Nanobody variants against a cupin domain-containing protein

The target was a cupin domain-containing protein from Rivihabitans pingtungensis.

Target sequence: MLESVRFAGQCVELWHWQLAPGVTYEAEPDPPGSQEMLYIISGELVLTLDGLLRPLVTGTSIAFASDQPYRFHNPGPFMLRFSKNVLLAAE

Starting nanobody, numbered sequentially along the chain: EVQLVESGGGLVQPGGSLRLSCAASGGTSDYYASGWFRQAPGKEREFVAAIRLSTGETAYADSVKGRFTISADNSKNTAYLQMNSLKPEDTAVYYCAKWRFGGLIDWGQGTLVTVSS

The predicted pose of the binder on its target:
């Protein structure tokens, strides 16, 4: 985690993430109403949401509901780097 | 349908050299990287080397650094693996791999490399 801020009972986090070649990260759902935003700095990320695969190439971004099962996969032979914002809903 | 055509394997003495090639044929290719994996008898397939086609960025397994060199000729859709200072532990079937966006990898049929006196 690089930074975090609190606003109106919510927590917003900024992350720099790296995944080695072939690695899969399986995420536990965030609290209800939480969201994430990704920006692909280098490489390719395959995002799986509820069984559906969404490939993201360098320079692309996505926002998604993170209060469901999801995973990140690096299908390539190079280090995957991306930035991630986490918007944690108030409990 | 694109097919990967591999060549260059064979029998070589320790300390010798071989050059593998892997060409894509049959239609248009959208590959962003080419590389090799290898599988020795009784072992899992392992990464050997890869090259990013747009920039020439390379990655190597620690076991081959300094001995193997990967290169590509984009005009021929061909990647090359120069293998120098070969050792008996390099004996394996070498599989060409080519990466497409969308998490897709095309594989060659494999080329046997045997390093033995």
């Amino acid at each position: 985690m690089l930074e975090s801020v609190r606003f109106a009972g919510q927590c917003v986090e900024l992350w720099h993430w790296q995944l080695a070649p072939g690695v899969t990260y399986e995420a536990e759902p965030d609290p209800p109403g939480s969201q994430e935003m990704l920006y692909i700095i280098s490489g390719e990320l395959v995002l799986t949401l509820d069984g559906l695969l969404r490939p993201l190439v360098t320079g692309t971004s996505i926002a998604f509901a993170s209060d469901q099962p999801y995973r990140f996969h690096n299908p390539g032979p190079f280090m995957l780097r991306f930035s991630k914002n986490v918007l944690l809903a108030a409990e | 349908e694109v097919q990967l055509v591999e060549s260059g394997g064979g029998l070589v003495q320790p300390g010798g050299s071989l050059r593998l090639s892997c060409a894509a044929s049959g239609g248009t290719s959208d590959y962003y990287a080419s590389g090799w994996f290898r599988q020795a008898p009784g072992k899992e397939r392992e990464f050997v080397a890869a090259i990013r086609l747009s920039t020439g960025e390379t990655a190597y397994a620690d076991s081959v650094k300094g001995r193997f060199t990967i290169s590509a000729d984009n005009s021929k859709n061909t990647a090359y693996l120069q293998m120098n200072s070969l050792k008996p532990e390099d004996t394996a079937v070498y599989y060409c791999a080519k990466w497409r966006f969308g998490g897709l990898i095309d594989w060659g049929q494999g080329t046997l490399v045997t390093v033995s006196s």

All structures and binding outcomes described here were predicted by computation, and none was measured.

The first variant put valine in place of Thr58 in the nanobody's CDR2, and the predicted effect was neutral. Threonine had only grazed the target's Phe78, and the similarly shaped valine did the same, so the hydroxyl seemed to matter little. The starting design was retained.

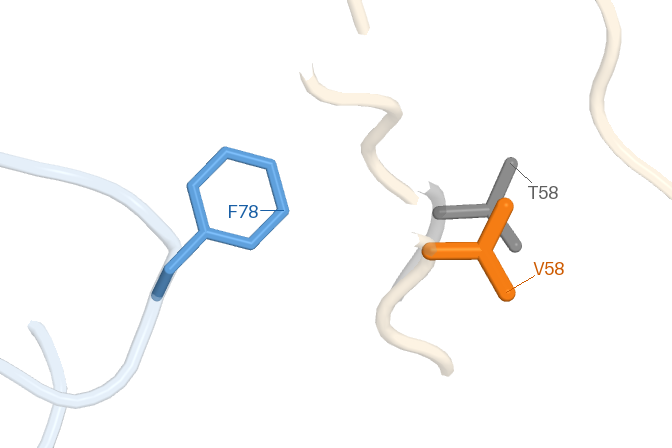
Valine in place of nanobody Thr58 near target Phe78, with the old side chain gray, the new one orange and target residues blue. Throughout, dashed lines are the polar contacts of just the one model drawn; a bond that most other predictions lack is treated as absent in the text.

Leucine in place of Phe101 in CDR3 also made no appreciable predicted difference. The phenylalanine had rested against the target's Glu44 and Val57, and leucine kept only Val57. Elsewhere, the nanobody's Tyr32 gained a hydrogen bond to Glu44 and its framework Phe47 met the target's Pro77, which may have offset the loss. The replacement was not kept.

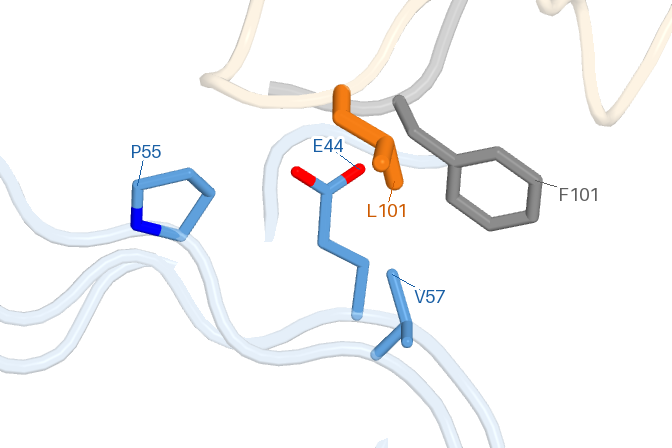
Leucine in place of Phe101, with target Glu44, Pro55 and Val57.

With arginine in place of Glu57 in CDR2, the predicted effect was negative. The glutamate had lain against the target's Phe78, whereas the arginine variant could not be placed reliably on the target. Reversing the charge may have been unfavorable, though there were no dependable contacts to show why.

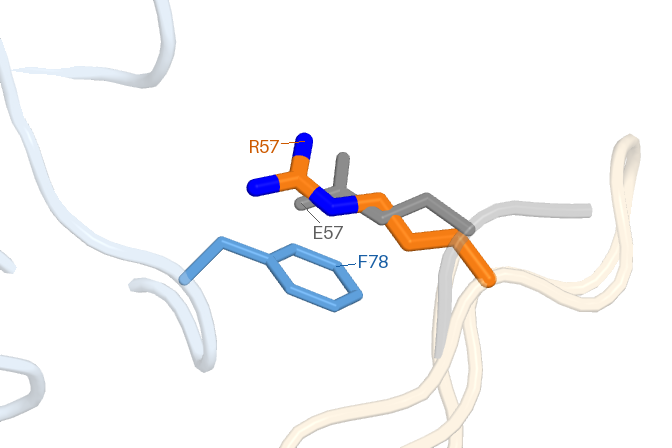
Arginine in place of Glu57, with target Phe78.

Tyrosine in place of the same Glu57 had a neutral predicted effect. It leaned on the target's Phe78 as glutamate had, so an uncharged ring was tolerated here but offered no evident advantage. The starting sequence remained the best design so far.

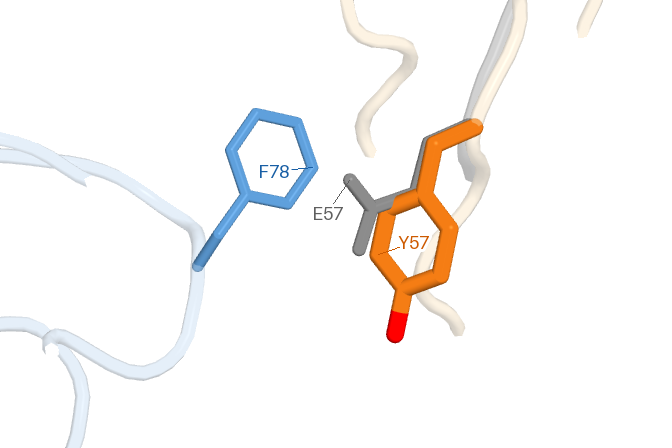
Tyrosine in place of Glu57, with target Phe78.

The next variant combined leucine in place of Tyr32 in CDR1 with leucine in place of Phe101 and phenylalanine in place of Gly102 in CDR3. The predicted effect was positive. Gly102 had offered only a backbone hydrogen bond to the target's Glu44. Phenylalanine kept that bond and laid its ring across the target's Val46, Leu53 and Pro55, a nonpolar patch well suited to it. Both leucines touched the target only lightly. The nanobody's Phe47 gained contact with Pro77, while hydrogen bonds from its Trp99 to the Pro75 backbone and from its Gly103 backbone to Glu44 were lost.

Covering the patch was a plausible source of the gain, but this variant could not separate the three replacements. All were carried forward in the new best design so far.

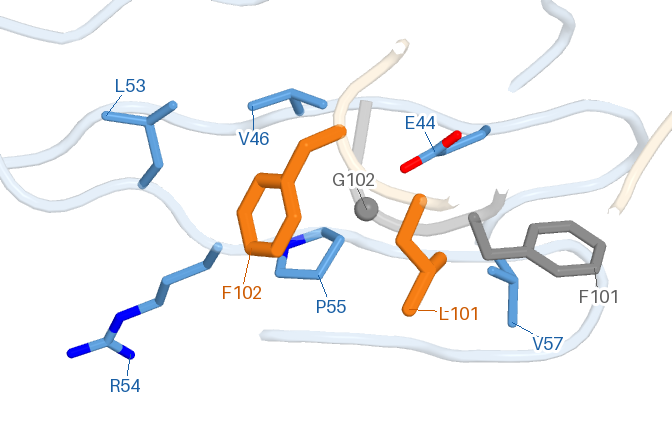
Phenylalanine in place of Gly102 and leucine in place of Phe101, with target Glu44, Val46, Leu53, Pro55 and Val57.

Isoleucine in place of Leu32, serine in place of Arg52 in CDR2 and tryptophan in place of Phe102 together had a negative predicted effect. Ile32 settled against the target's Glu44 and Pro75, and Ser52 kept arginine's contact with Phe78. Trp102 still covered Leu53 and Pro55 but lost Val46 and the backbone bond to Glu44. The nanobody's Ala33 moved from Phe78 to Pro77, and its Phe47 left Pro77. The larger ring may have fitted the patch less well, although the other replacements could have contributed. None was kept.

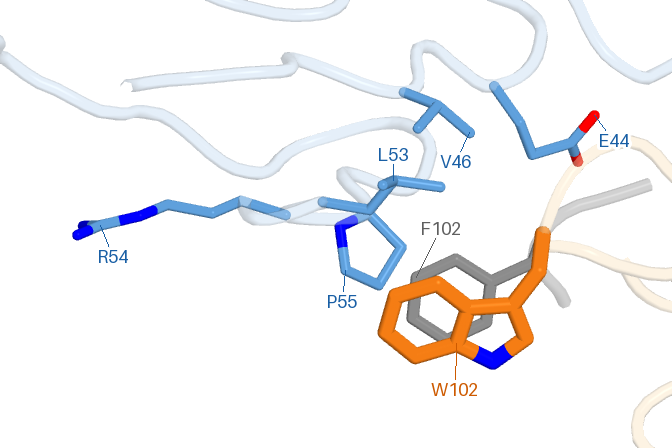
Tryptophan in place of Phe102, with target Glu44, Val46, Leu53 and Pro55.

For phenylalanine in place of Ile51, lysine in place of Arg52 and glutamine in place of Phe102, the predicted effect was strongly negative. No dependable binding arrangement emerged. Ile51 had been marginal to the target's Phe78, and Arg52 had rested on it. Polar glutamine would be expected to suit the Val46, Leu53 and Pro55 patch poorly, but the cause could not be assigned to one replacement.

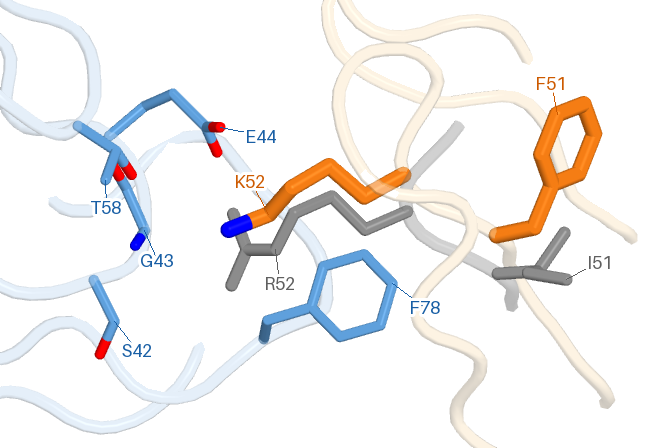
Lysine in place of Arg52 and phenylalanine in place of Ile51, with target Ser42, Gly43, Glu44, Thr58 and Phe78.

Another variant had glutamate in place of Ala33 in CDR1, arginine in place of Ile51 and isoleucine in place of Arg100 in CDR3. Its predicted effect was neutral. Glu33 added the target's Pro77 to alanine's Phe78 contact, but brought a negative charge close to that of Glu44. Arg51 stayed peripheral, and Ile100 lost arginine's faint contact with Glu44. Elsewhere in the nanobody, Leu32 closed on Glu44 and Trp99 regained its bond to Pro75, while Phe47 left Pro77 and Phe102 lost its backbone bond. Gains and losses may have cancelled, and the best design so far was unchanged.

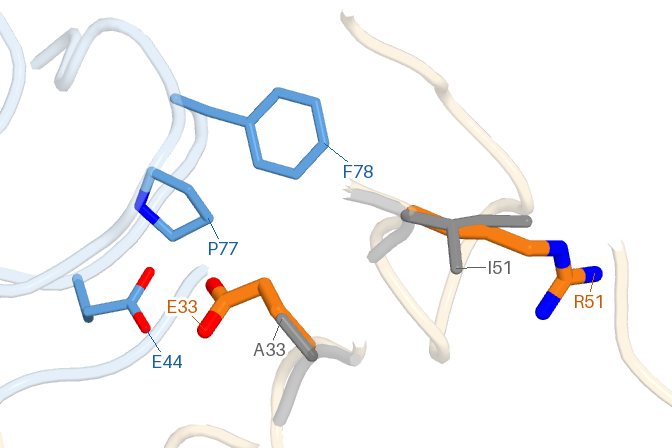
Glutamate in place of Ala33 and arginine in place of Ile51, with target Glu44, Pro77 and Phe78.

Glutamate in place of Arg52, on its own, had a strongly positive predicted effect. Arginine had simply lain against the target's Phe78. Glutamate kept that contact and formed hydrogen bonds to the target's Gly43 backbone and Thr58. The nanobody's Glu57 left Phe78 to make a hydrogen bond with the target's Ser42 and a salt bridge with its Arg81, and Leu32 settled against Glu44.

This edge of the site apparently favored carboxylates, which can accept hydrogen bonds and pair with arginine. That would also fit the earlier setback with arginine at nanobody position 57. The variant became the best design so far.

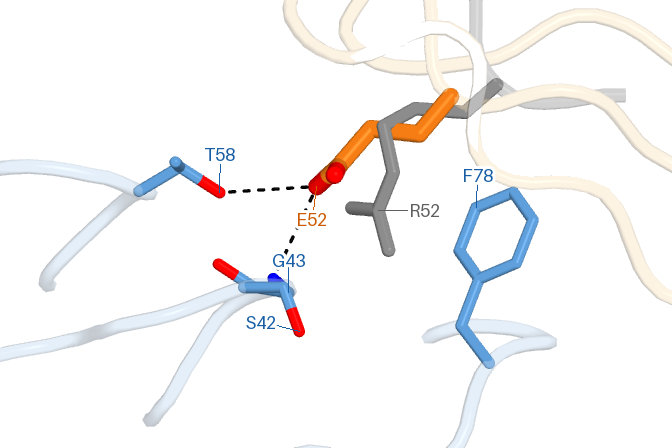
Glutamate in place of Arg52, with target Ser42, Gly43, Thr58 and Phe78.

When methionine was put in place of Trp99 in CDR3, the predicted effect was strongly negative. Tryptophan had rested on the target's Pro77, and without it the nanobody had no reliably modelled position. A broad, rigid ring stacks well against proline, and flexible methionine probably could not provide the same support. Trp99 stayed.

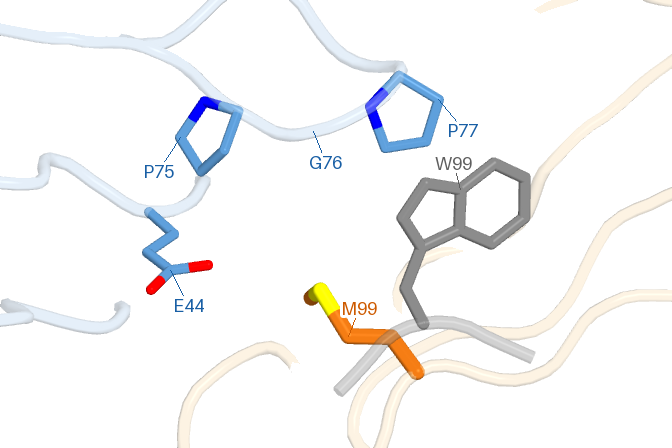
Methionine in place of Trp99, overlaid on the earlier design's pose, with target Glu44, Pro75, Gly76 and Pro77.

Three CDR2 replacements followed: phenylalanine in place of Ile51, threonine in place of Glu57 and phenylalanine in place of Ala59. Their combined predicted effect was strongly negative, and the binding geometry became uncertain. Threonine, short and uncharged, could not reproduce Glu57's salt bridge to the target's Arg81 and might not reach Ser42. The new rings may also have crowded the area around the target's Phe78, where Ala59 had fitted. These possibilities were not separated.

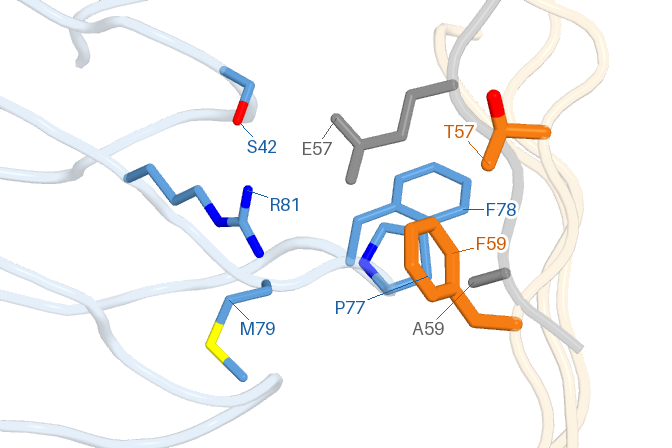
Phenylalanine in place of Ala59 and threonine in place of Glu57, with target Ser42, Pro77, Phe78, Met79 and Arg81.

Phenylalanine in place of Glu52, tryptophan in place of Glu57 and tyrosine in place of Gly103 likewise had a strongly negative predicted effect. No trustworthy complex was obtained. The variant removed both carboxylates that had engaged the target's Ser42, Gly43, Thr58 and Arg81, a likely cost. It also added bulk where glycine had just brushed the target's Glu44 and Pro75.

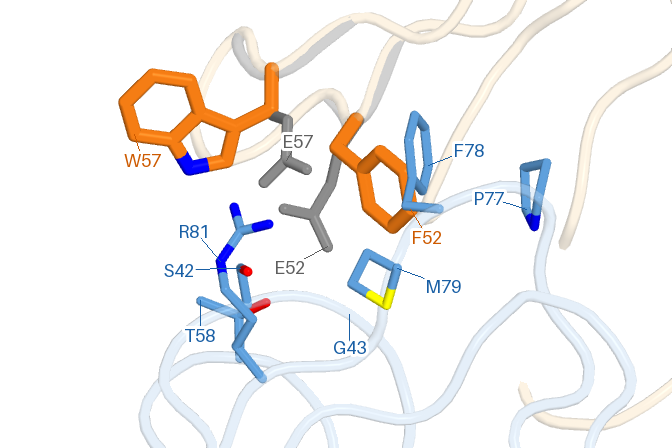
Phenylalanine in place of Glu52 and tryptophan in place of Glu57, overlaid on the earlier design's pose, with target Ser42, Gly43, Thr58, Phe78 and Arg81.

With histidine in place of Leu101, the predicted effect was strongly negative. Histidine formed a hydrogen bond to the target's Glu44 but gave up leucine's contact with Pro55. Since phenylalanine and leucine had been interchangeable in the starting design, the position seemed to need nonpolar character, for which a hydrogen bond was a poor exchange. Leu101 stayed.

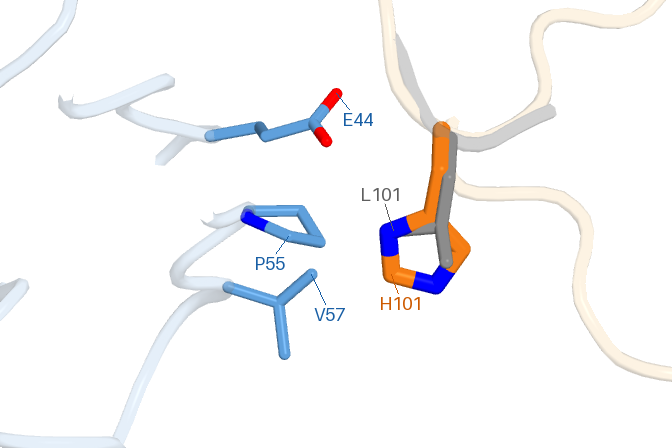
Histidine in place of Leu101, with target Glu44, Pro55 and Val57.

Phenylalanine in place of Leu32 had a strongly negative predicted effect as well. Leucine had touched the target's Glu44 and Val57, whereas the ring kept only Glu44. The branched side chain may have fitted this space better, although that small contact change did not fully explain so large a drop.

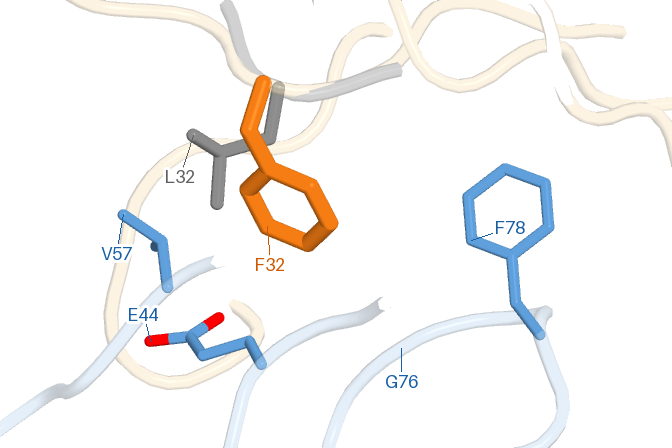
Phenylalanine in place of Leu32, with target Glu44, Val57, Gly76 and Phe78.

The next variant carried proline in place of Ala50 in CDR2 and tyrosines in place of Phe102 and Gly103. The predicted effect was strongly negative, with no credible placement on the target. Ala50 had sat against the target's Pro77 and Phe78, and proline could have distorted its strand. The tyrosines added a hydroxyl to the ring facing the nonpolar patch and bulk near the target's Glu44 and Pro75. Any of these could have been responsible.

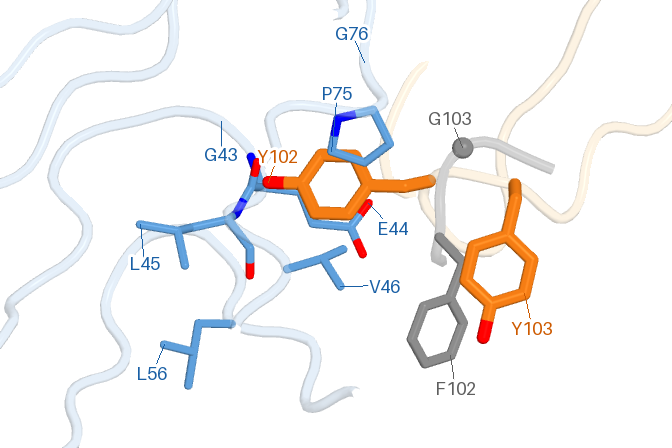
Tyrosines in place of Phe102 and Gly103, overlaid on the earlier design's pose, with target Glu44, Val46 and Pro75.

Glycine in place of Phe102, restoring the original residue, had a negative predicted effect. The backbone bond to the target's Glu44 survived, but the contacts with Val46, Leu53 and Pro55 disappeared. The nanobody's Glu57 also lost its bond to Ser42 and returned to Phe78. This single replacement showed that the ring contributed in its own right, probably by covering the nonpolar patch. Phe102 was retained.

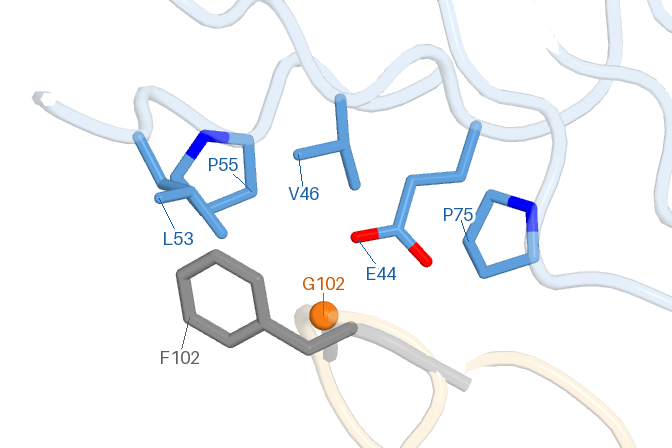
Glycine in place of Phe102, with target Glu44, Val46, Leu53 and Pro55.

The best design overall was the variant that introduced Glu52, which also carried Leu32, Leu101 and Phe102. It was predicted to be far better than the start, with moderate confidence in its modelled interface.

Final sequence: EVQLVESGGGLVQPGGSLRLSCAASGGTSDYLASGWFRQAPGKEREFVAAIELSTGETAYADSVKGRFTISADNSKNTAYLQMNSLKPEDTAVYYCAKWRLFGLIDWGQGTLVTVSS

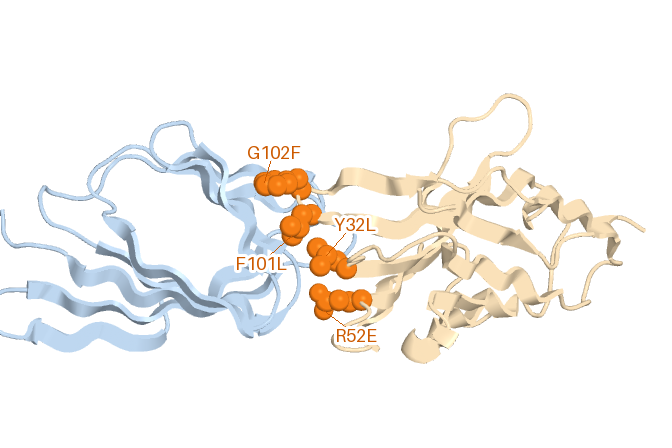
The final complex, with the target pale blue, the nanobody pale orange and the side chains that differ from the start as orange spheres.

For this target, the predictions favored acidic side chains at nanobody positions 52 and 57, the first bonding to the target's Gly43 and Thr58 and the second to Ser42 and Arg81. They favored tryptophan at 99 against the target's Pro77, part of a Pro77 and Phe78 loop also cradled by the nanobody's Phe47 and its small Ala33, Ala50 and Ala59. The target's nonpolar surface was best served by phenylalanine at 102 over Val46, Leu53 and Pro55, with its backbone bonded to Glu44, and by leucines at 101 and 32 against Pro55 and Val57, respectively.

The predictions argued against arginine at nanobody position 52 or 57, methionine at 99, histidine at 101, phenylalanine at 32 and glycine at 102. Rings at 51, 52, 59 or 103, proline at 50, and tryptophan, tyrosine or glutamine at 102 were also associated with poorer predictions, but only in combination with other replacements, so their individual costs remained uncertain.